An antibody Fv against an archaeal oxidoreductase domain

The surface this antibody covered was a patch of short strands and loops, with a tyrosine near its middle, a lysine on one side and acidic residues on the other. It belonged to an aldehyde ferredoxin oxidoreductase N-terminal domain-containing protein from Candidatus Thorarchaeota archaeon SMTZ-45. Every structure and binding effect here was computed, not measured.

The target: MASGVDRVVQGAFYGTGATLNMDKVGFRPKLVRVVNVASGGLCRIEWFKGMADDTGVKTSIDGDISVLTSLGITPRANGFALGADTDLNVSGELCHYEAHE

The starting design: VH: EVQLQESGPSLVKPSQTLSLTCSVTGDSDTIDPWSWIRKFPGNKLEYMGYIHVDGDTFYHPSLKSRISITRDTSKNQYYLQLNSVTTEDTATYYCARHRLDYWGQGTSVTVSS VL: DIVLTQSPATLSVTPGDSVSLSCRASQSVKNRLHWYQQKSHESPRLLIKYASTLVSGIPSRFSGSGSGTDFTLSINSVETEDFGMYFCQQSRGALFTFGGGTKLEIK

Folding the sequences together gives this model.
């Protein structure tokens, strides 16, 4: 029986430049945050339940905020998918994530 | 430090399946993807694809119908399978960490009757 | 596919000369352009990552510059160990592509 405490999972991955799945989370998240911390490409995205699939609020390295209408976050039964945004999901660049149940 | 070594046959007949193994030793990051690259005669390099930590794969579009990249994480081994080879698949095959900072020594494969 | 065009195809120099190798991309790769050296019977060796970042252990006579579509690898005062093939590679998308290479050879 749930205690009223949502699970939170943190992790990391290297971007690939293609849609990738992060099913290690182990639940369908209501909030996903991903931060690209590699040199020359600091960028982040936040996705909240109620937003469309493959979308999210993107903050670029220079502080510009926009809403991605594609290539963003899609929730999955055991995690999330990250689309191929060319500033966030970059081949060989380290990303950290946080997912909330 | 990470070390990679390719192994497999050096000669394969046309229409057969080329199967190669990449053995990874040393201190590697468990979240790294792993790649296969080949170098044709004439110094042309072609990226073949990768396998990611969750098992997701990406394949070069021209190879997608014939290629399979798989892994055994308990052995830290990564496998390339290329079906229905022709003489055009003659190349030196490399495995590498996806960031292409560590490469194996390469294995020369000739496709010939 | 993002095509990388390297020039010249062959560069003949005397040790001590300084050289520049060119790589042009068919579309912007931002800073996701990397440089490799490959000597005969060896695996490629990463020299420069992200256009201009020198990899640890690579001599400082190597440097990289450029962004977008035009990139340059420079070797200041070529040494005898530097002769061989040089490749650029882009990682903008999932499909990595390589340039055709520049052969650096002794005059």
């Amino acid at each position: 029986m749930a205690s009223g405490v949502d699970r939170v999972v943190q992790g990391a991955f290297y971007g690939t430049g293609a849609t990738l799945n992060m099913d290690k989370v182990g639940f369908r998240p209501k909030l996903v945050r991903v931060v690209n911390v590699a040199s020359g490409g600091l960028c982040r995205i936040e996705w909240f339940k109620g937003m469309a699939d493959d979308t999210g609020v993107k903050t670029s390295i220079d502080g510009d905020i926009s809403v991605l209408t594609s290539l963003g976050i899609t929730p999955r039964a055991n995690g999330f998918a990250l689309g191929a945004d060319t500033d966030l999901n970059v081949s060989g660049e380290l990303c950290h994530y946080e997912a909330h149940e | 430090e990470v070390q990679l070594q390719e192994s497999g046959p050096s000669l394969v007949k046309p229409s057969q399946t080329l199967s190669l193994t990449c053995s990874v030793t040393g201190d590697s990051d468990t979240i790294d993807p792993w790649s296969w690259i080949r170098k044709f005669p004439g110094n042309k390099l072609e990226y073949m694809g990768y396998i990611h930590v969750d098992g997701d794969t990406f394949y070069h579009p021209s190879l997608k119908s014939r290629i399979s990249i798989t892994r055994d994480t308990s052995k830290n081994q990564y496998y390339l399978q290329l079906n229905s080879v022709t003489t055009e698949d003659t190349a030196t095959y490399y495995c590498a960490r996806h960031r292409l900072d560590y490469w194996g020594q390469g294995t020369s494969v000739t496709v010939s009757s | 596919d993002i095509v990388l065009t390297q020039s010249p195809a062959t560069l003949s120099v005397t040790p001590g000369d300084s050289v520049s190798l060119s790589c042009r991309a068919s579309q912007s790769v931002k800073n996701r352009l990397h440089w490799y050296q490959q000597k005969s019977h060896e695996s490629p060796r990463l020299l420069i990552k992200y256009a201009s970042t020198l990899v640890s252990g690579i001599p400082s006579r190597f440097s990289g510059s450029g962004s977008g579509t035009d990139f340059t690898l420079s070797i200041n005062s070529v040494e005898t160990e530097d002769f061989g093939m040089y490749f650029c590679q882009q990682s903008r998308g999932a499909l990595f592509t390589f340039g055709g290479g520049t052969k650096l050879e002794i005059k």

Numbering runs sequentially along each chain. H: and L: mark the antibody's heavy and light chains, and unprefixed residues are the target's.

We began with H:R99S and L:F96K, under which predicted affinity went down sharply. H:Arg99 had hydrogen-bonded to Tyr14 and lain against Gly92, while L:Phe96 had touched Ser91. Serine probably lacked arginine's reach, but the mutant could not be placed reliably on the target.

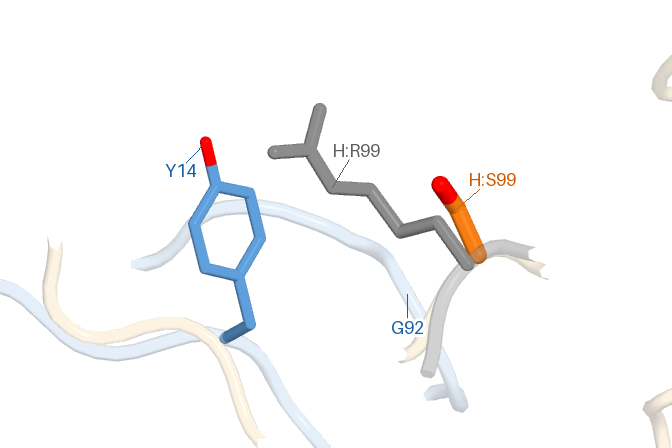
H:R99S overlaid on the earlier pose near Tyr14 and Gly92, with the old side chain gray, the new one orange and target residues blue. Dashes in these pictures mark polar contacts in a single prediction; the text follows the consensus of the predictions, so the two can differ.

The H:D32V, H:D54R, L:K30R and L:S91V mutant's computed affinity decreased greatly, and its position was uncertain. H:Asp32 had touched Tyr14, and L:Lys30 had paired with Asp87. H:Asp54 had sat against Lys24, where arginine might be repelled.

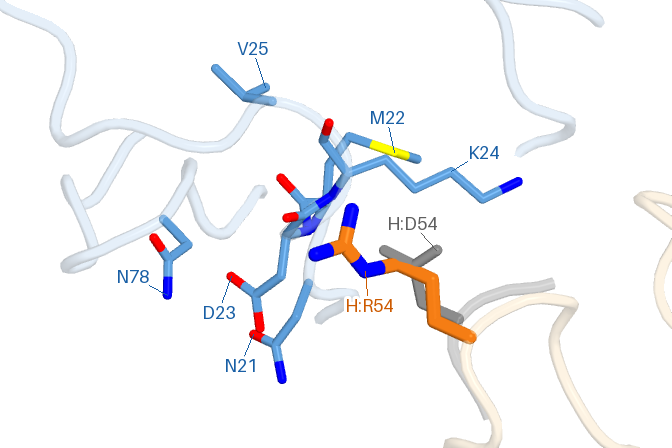
H:D54R overlaid on the earlier pose near Met22, Asp23 and Lys24.

The thing to know about H:R99E with L:S91D is that it severely weakened the modelled interaction. No dependable complex emerged. Besides removing the arginine that bonded to Tyr14, it brought acids toward an already acidic region.

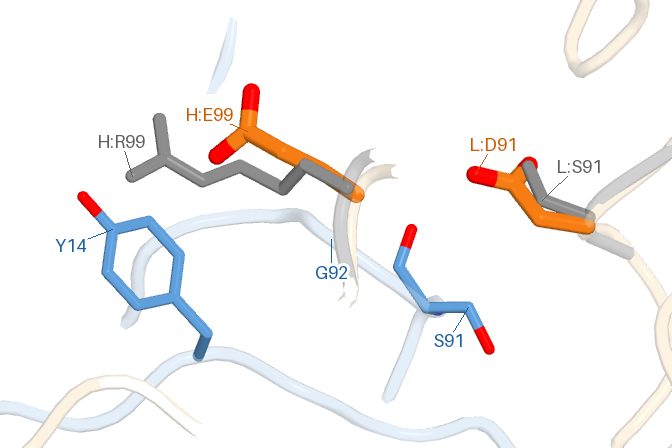
H:R99E and L:S91D overlaid on the earlier pose near Tyr14, Ser91 and Gly92.

Applied to this binder, H:D29N with H:R99K was predicted to be highly detrimental, again leaving the placement unresolved. H:Asp29 had only grazed Tyr14. Lysine kept the charge at H:99, so arginine's flat, hydrogen-bonding tip may have mattered too.

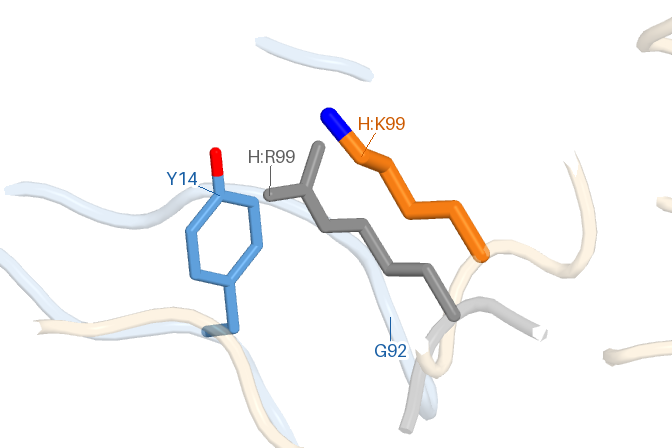
H:R99K beside Tyr14 and Gly92.

In the presence of H:D29K, H:D32S, H:P33E and L:R32F, predicted binding appeared greatly diminished, with no trustworthy arrangement. The heavy-chain substitutions altered the loop around Tyr14, and phenylalanine could not reproduce L:Arg32's salt bridge to Glu93.

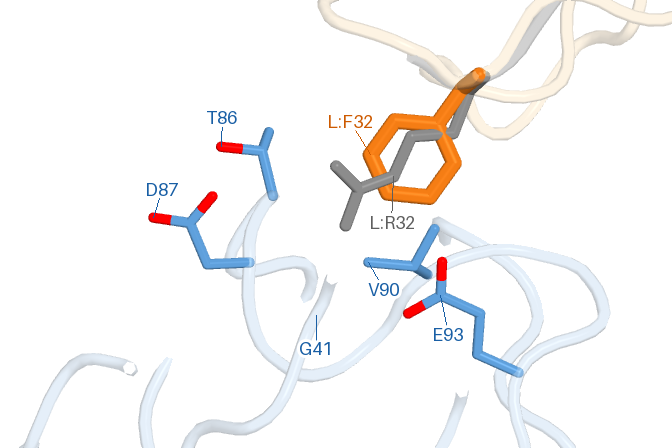
L:R32F overlaid on the earlier pose near Val90 and Glu93.

As a result of H:P33R, H:D54N, L:Y50E and L:F96L, much predicted affinity was lost. H:Arg33 traded proline's Tyr14 contact for hydrogen bonds to Thr16 and Ser91, but the antibody shifted, and H:Ile31 left Ala12, Phe13 and Tyr14. L:Glu50 also put negative charge beside Glu93, where tyrosine had rested.

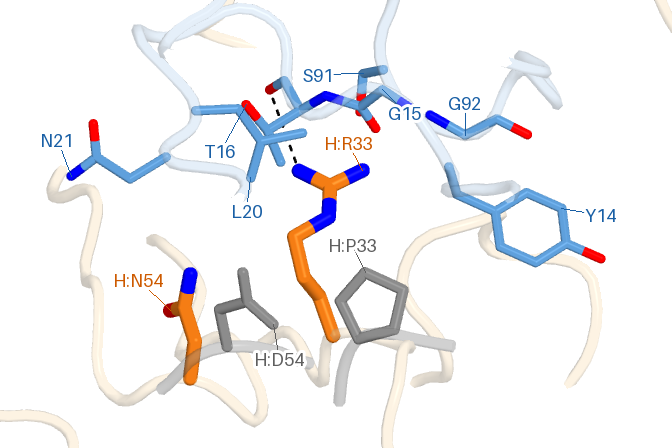
H:P33R and H:D54N with Tyr14, Thr16, Asn21 and Ser91.

Under H:T30D, H:V53Y, H:D54N and L:V55E, computed affinity held roughly steady. H:Tyr53 reached Phe13, Met22 and Lys24, whereas valine had only brushed Lys24. H:Asn54 gave up aspartate's hold on Met22, Asp23 and Lys24, perhaps cancelling the gain. The other substitutions lay off the interface, and we kept the starting design.

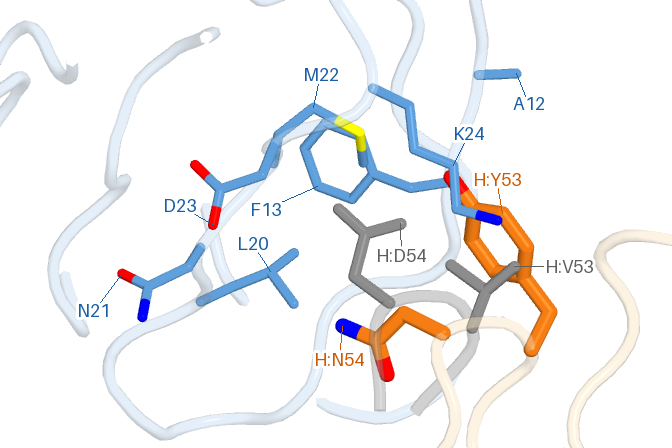
H:V53Y and H:D54N near Phe13, Met22 and Lys24.

The H:Y50E and L:Y50D mutant's predicted affinity decreased steeply, and its binding position was unclear. H:Tyr50 had hydrogen-bonded to Thr16, and L:Tyr50 had leaned on Glu93. Both rings were gone, and the light-chain acid plausibly repelled Glu93.

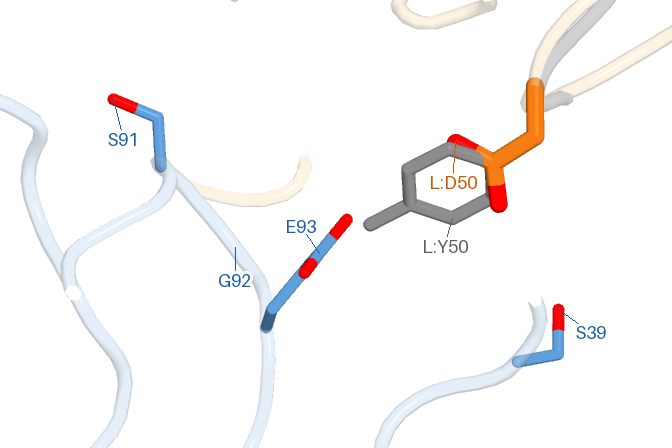
L:Y50D overlaid on the earlier pose near Glu93.

H:Y50W with L:R32W weakened the modelled interaction. The tryptophans still covered Thr16 and Val90, respectively, but the hydrogen bond to Thr16 vanished and the Glu93 salt bridge became a hydrogen bond. Bulk apparently did not replace that polar chemistry.

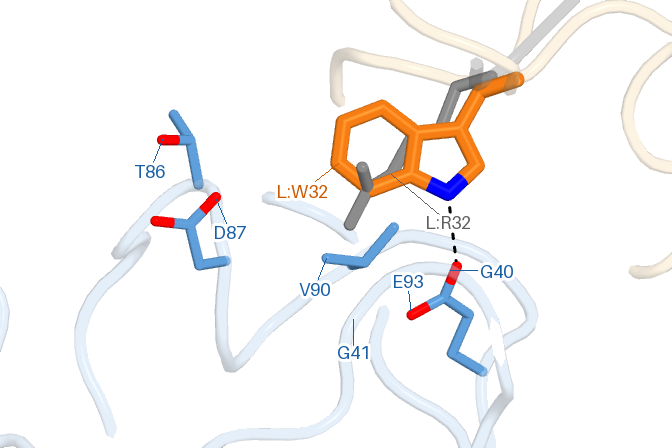
L:R32W beside Val90 and Glu93.

H:Y50K with L:R32Y was predicted to be very detrimental. It removed the same partners of Thr16 and Glu93, this time leaving no credible complex to inspect.

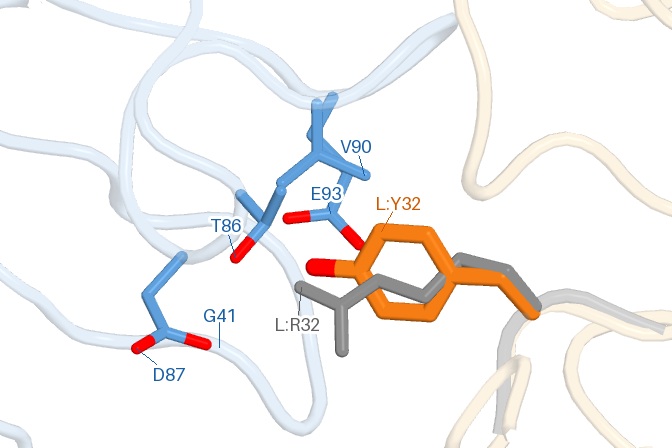
L:R32Y overlaid on the earlier pose near Val90 and Glu93.

In the presence of H:V53D and L:F96L, predicted binding appeared enhanced. Where valine had skimmed Lys24, aspartate formed a salt bridge, a plausible though unisolated source of the gain. L:Leu96 made less contact with Ser91 than phenylalanine had, while H:His98 now hydrogen-bonded to it, and H:His52 and H:Asp56 settled against Leu20. This became the best design so far, and we carried both substitutions forward.

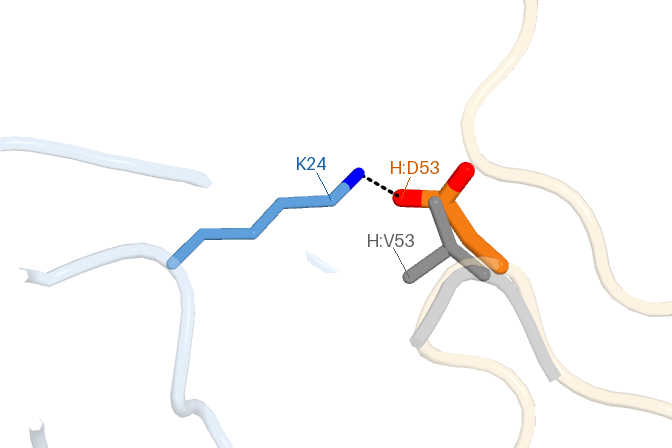
H:V53D beside Lys24.

As a result of H:D54W and L:Y50I, computed affinity was lost relative to that design. Tryptophan spread across Phe13, Leu20, Met22 and Lys24, but sacrificed the Lys24 salt bridge that H:Asp54 had by then acquired. H:Asp56 lost Leu20 and Asn21, and isoleucine could not make L:Tyr50's hydrogen bond to Glu93.

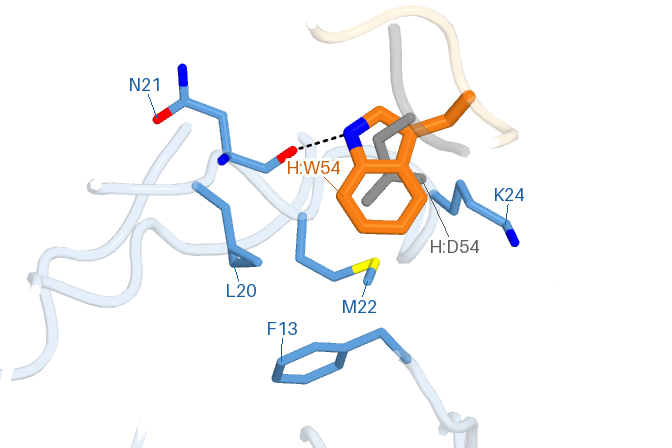
H:D54W among Phe13, Leu20, Met22 and Lys24.

Under L:R32N, L:Y50R, L:G93E and L:A94L, predicted affinity went far down. Both partners of Glu93 were reduced to glancing contacts. L:Glu93 found no steady partner, and L:Leu94 kept Gly17 but lost alanine's contact with Ala18. A new salt bridge from L:Arg92 to Asp87 evidently did not compensate.

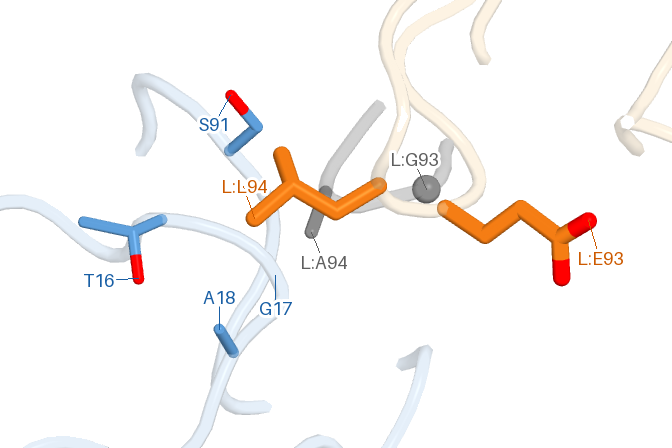
L:A94L and L:G93E near Thr16, Gly17, Ala18 and Ser91.

The H:D32M and H:H52R mutant's modelled affinity decreased markedly, and it docked differently. H:Met32 lay on Ala38 and Ser39 instead of Tyr14. H:Arg52 touched Tyr14 and Gly92 but lacked histidine's bond to the Tyr14 backbone, which may have helped fix the orientation.

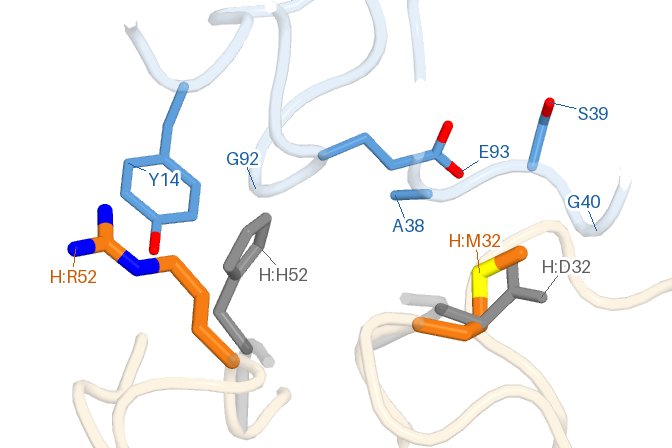
H:H52R and H:D32M near Tyr14, Ala38, Ser39 and Gly92, with the old binder overlaid on the new pose.

Together, H:D32S, H:D54G, L:R32H and L:R92I greatly weakened the predicted interaction, and the antibody again sat differently. H:Ser32 left Tyr14, the substituted positions lost their salt bridges to Lys24 and Glu93, and isoleucine abandoned L:Arg92's hydrogen bond to Thr86.

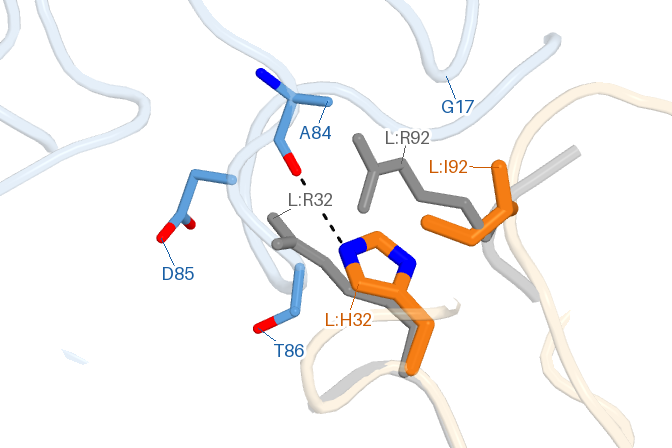
L:R32H and L:R92I near Gly17 and Thr86, with the old binder overlaid on the new pose.

H:D32G, H:H52Y, H:H98N and L:R32H were predicted to be strongly detrimental. H:Tyr52 preserved the Tyr14 backbone bond, but H:Gly32 scarcely reached Tyr14, and its neighbors lost contacts along that strand. H:Asn98 dropped the Ser91 hydrogen bond, and L:His32 turned from Glu93 toward Gly40.

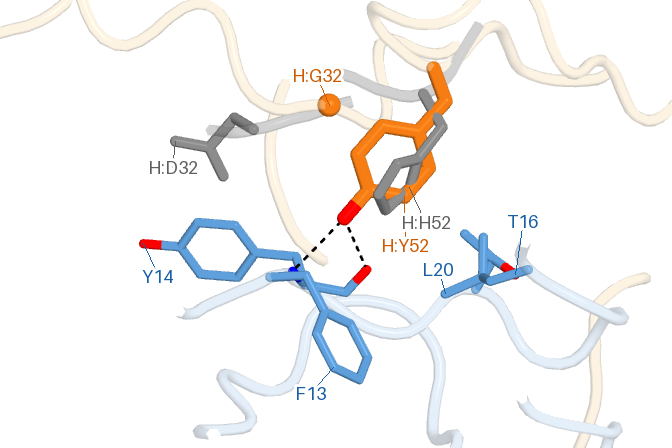
H:H52Y and H:D32G near Phe13, Tyr14, Thr16 and Leu20.

In the presence of H:S28I, H:D54S, H:H98L and L:T53E, computed binding appeared enhanced, and we kept them all. Leucine exchanged histidine's Ser91 hydrogen bond for a close fit against Gly92, whose lack of a side chain may leave room for a nonpolar group. H:Ser54 surrendered its salt bridge, but H:Asp53 still held Lys24. The other substitutions made no steady target contact, so the contacts did not clearly explain the gain.

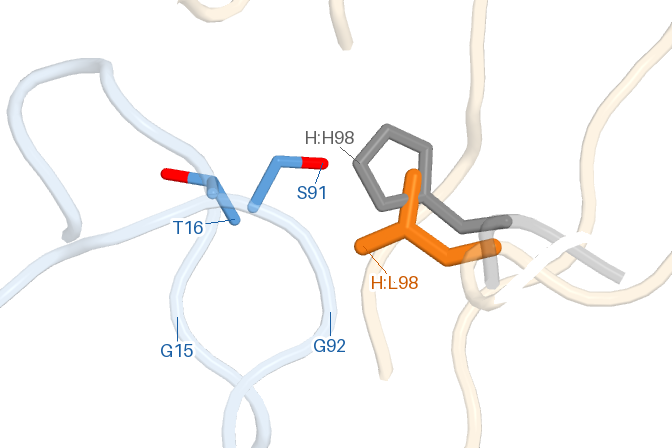
H:H98L near Ser91 and Gly92.

That mutant was the best overall, predicted to bind far better than the start, with a confidently modelled interface. It carried H:S28I, H:V53D, H:D54S, H:H98L, L:T53E and L:F96L.

The final design: VH: EVQLQESGPSLVKPSQTLSLTCSVTGDIDTIDPWSWIRKFPGNKLEYMGYIHDSGDTFYHPSLKSRISITRDTSKNQYYLQLNSVTTEDTATYYCARLRLDYWGQGTSVTVSS VL: DIVLTQSPATLSVTPGDSVSLSCRASQSVKNRLHWYQQKSHESPRLLIKYASELVSGIPSRFSGSGSGTDFTLSINSVETEDFGMYFCQQSRGALLTFGGGTKLEIK

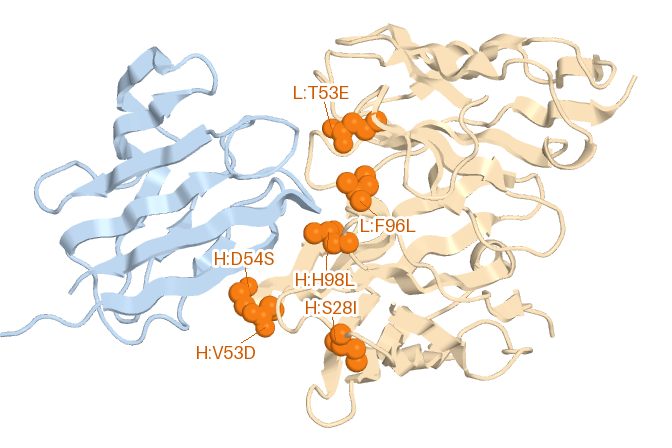
The final complex, with the target pale blue, the binder pale orange and side chains that differ from the start as orange spheres.

So what did this target want? Substitutions always came in groups, so each preference is an inference. The predictions favored enclosing Tyr14 with H:Ile31, H:Asp32, H:Pro33 and H:Arg99, while H:His52 bonded to its backbone and H:Tyr50 to Thr16. They favored complementary charges: an acid at H:53 for Lys24, and basic residues at L:30 for Asp87 and L:32 for Glu93, supported by L:Tyr50. Leucine at H:98 and L:96 and serine at H:54 were compatible with better predicted binding.

The predictions argued against putting acids beside Glu93, disturbing the loop around Tyr14, replacing H:Arg99 or L:Arg32, and trading well-placed polar interactions for bulk.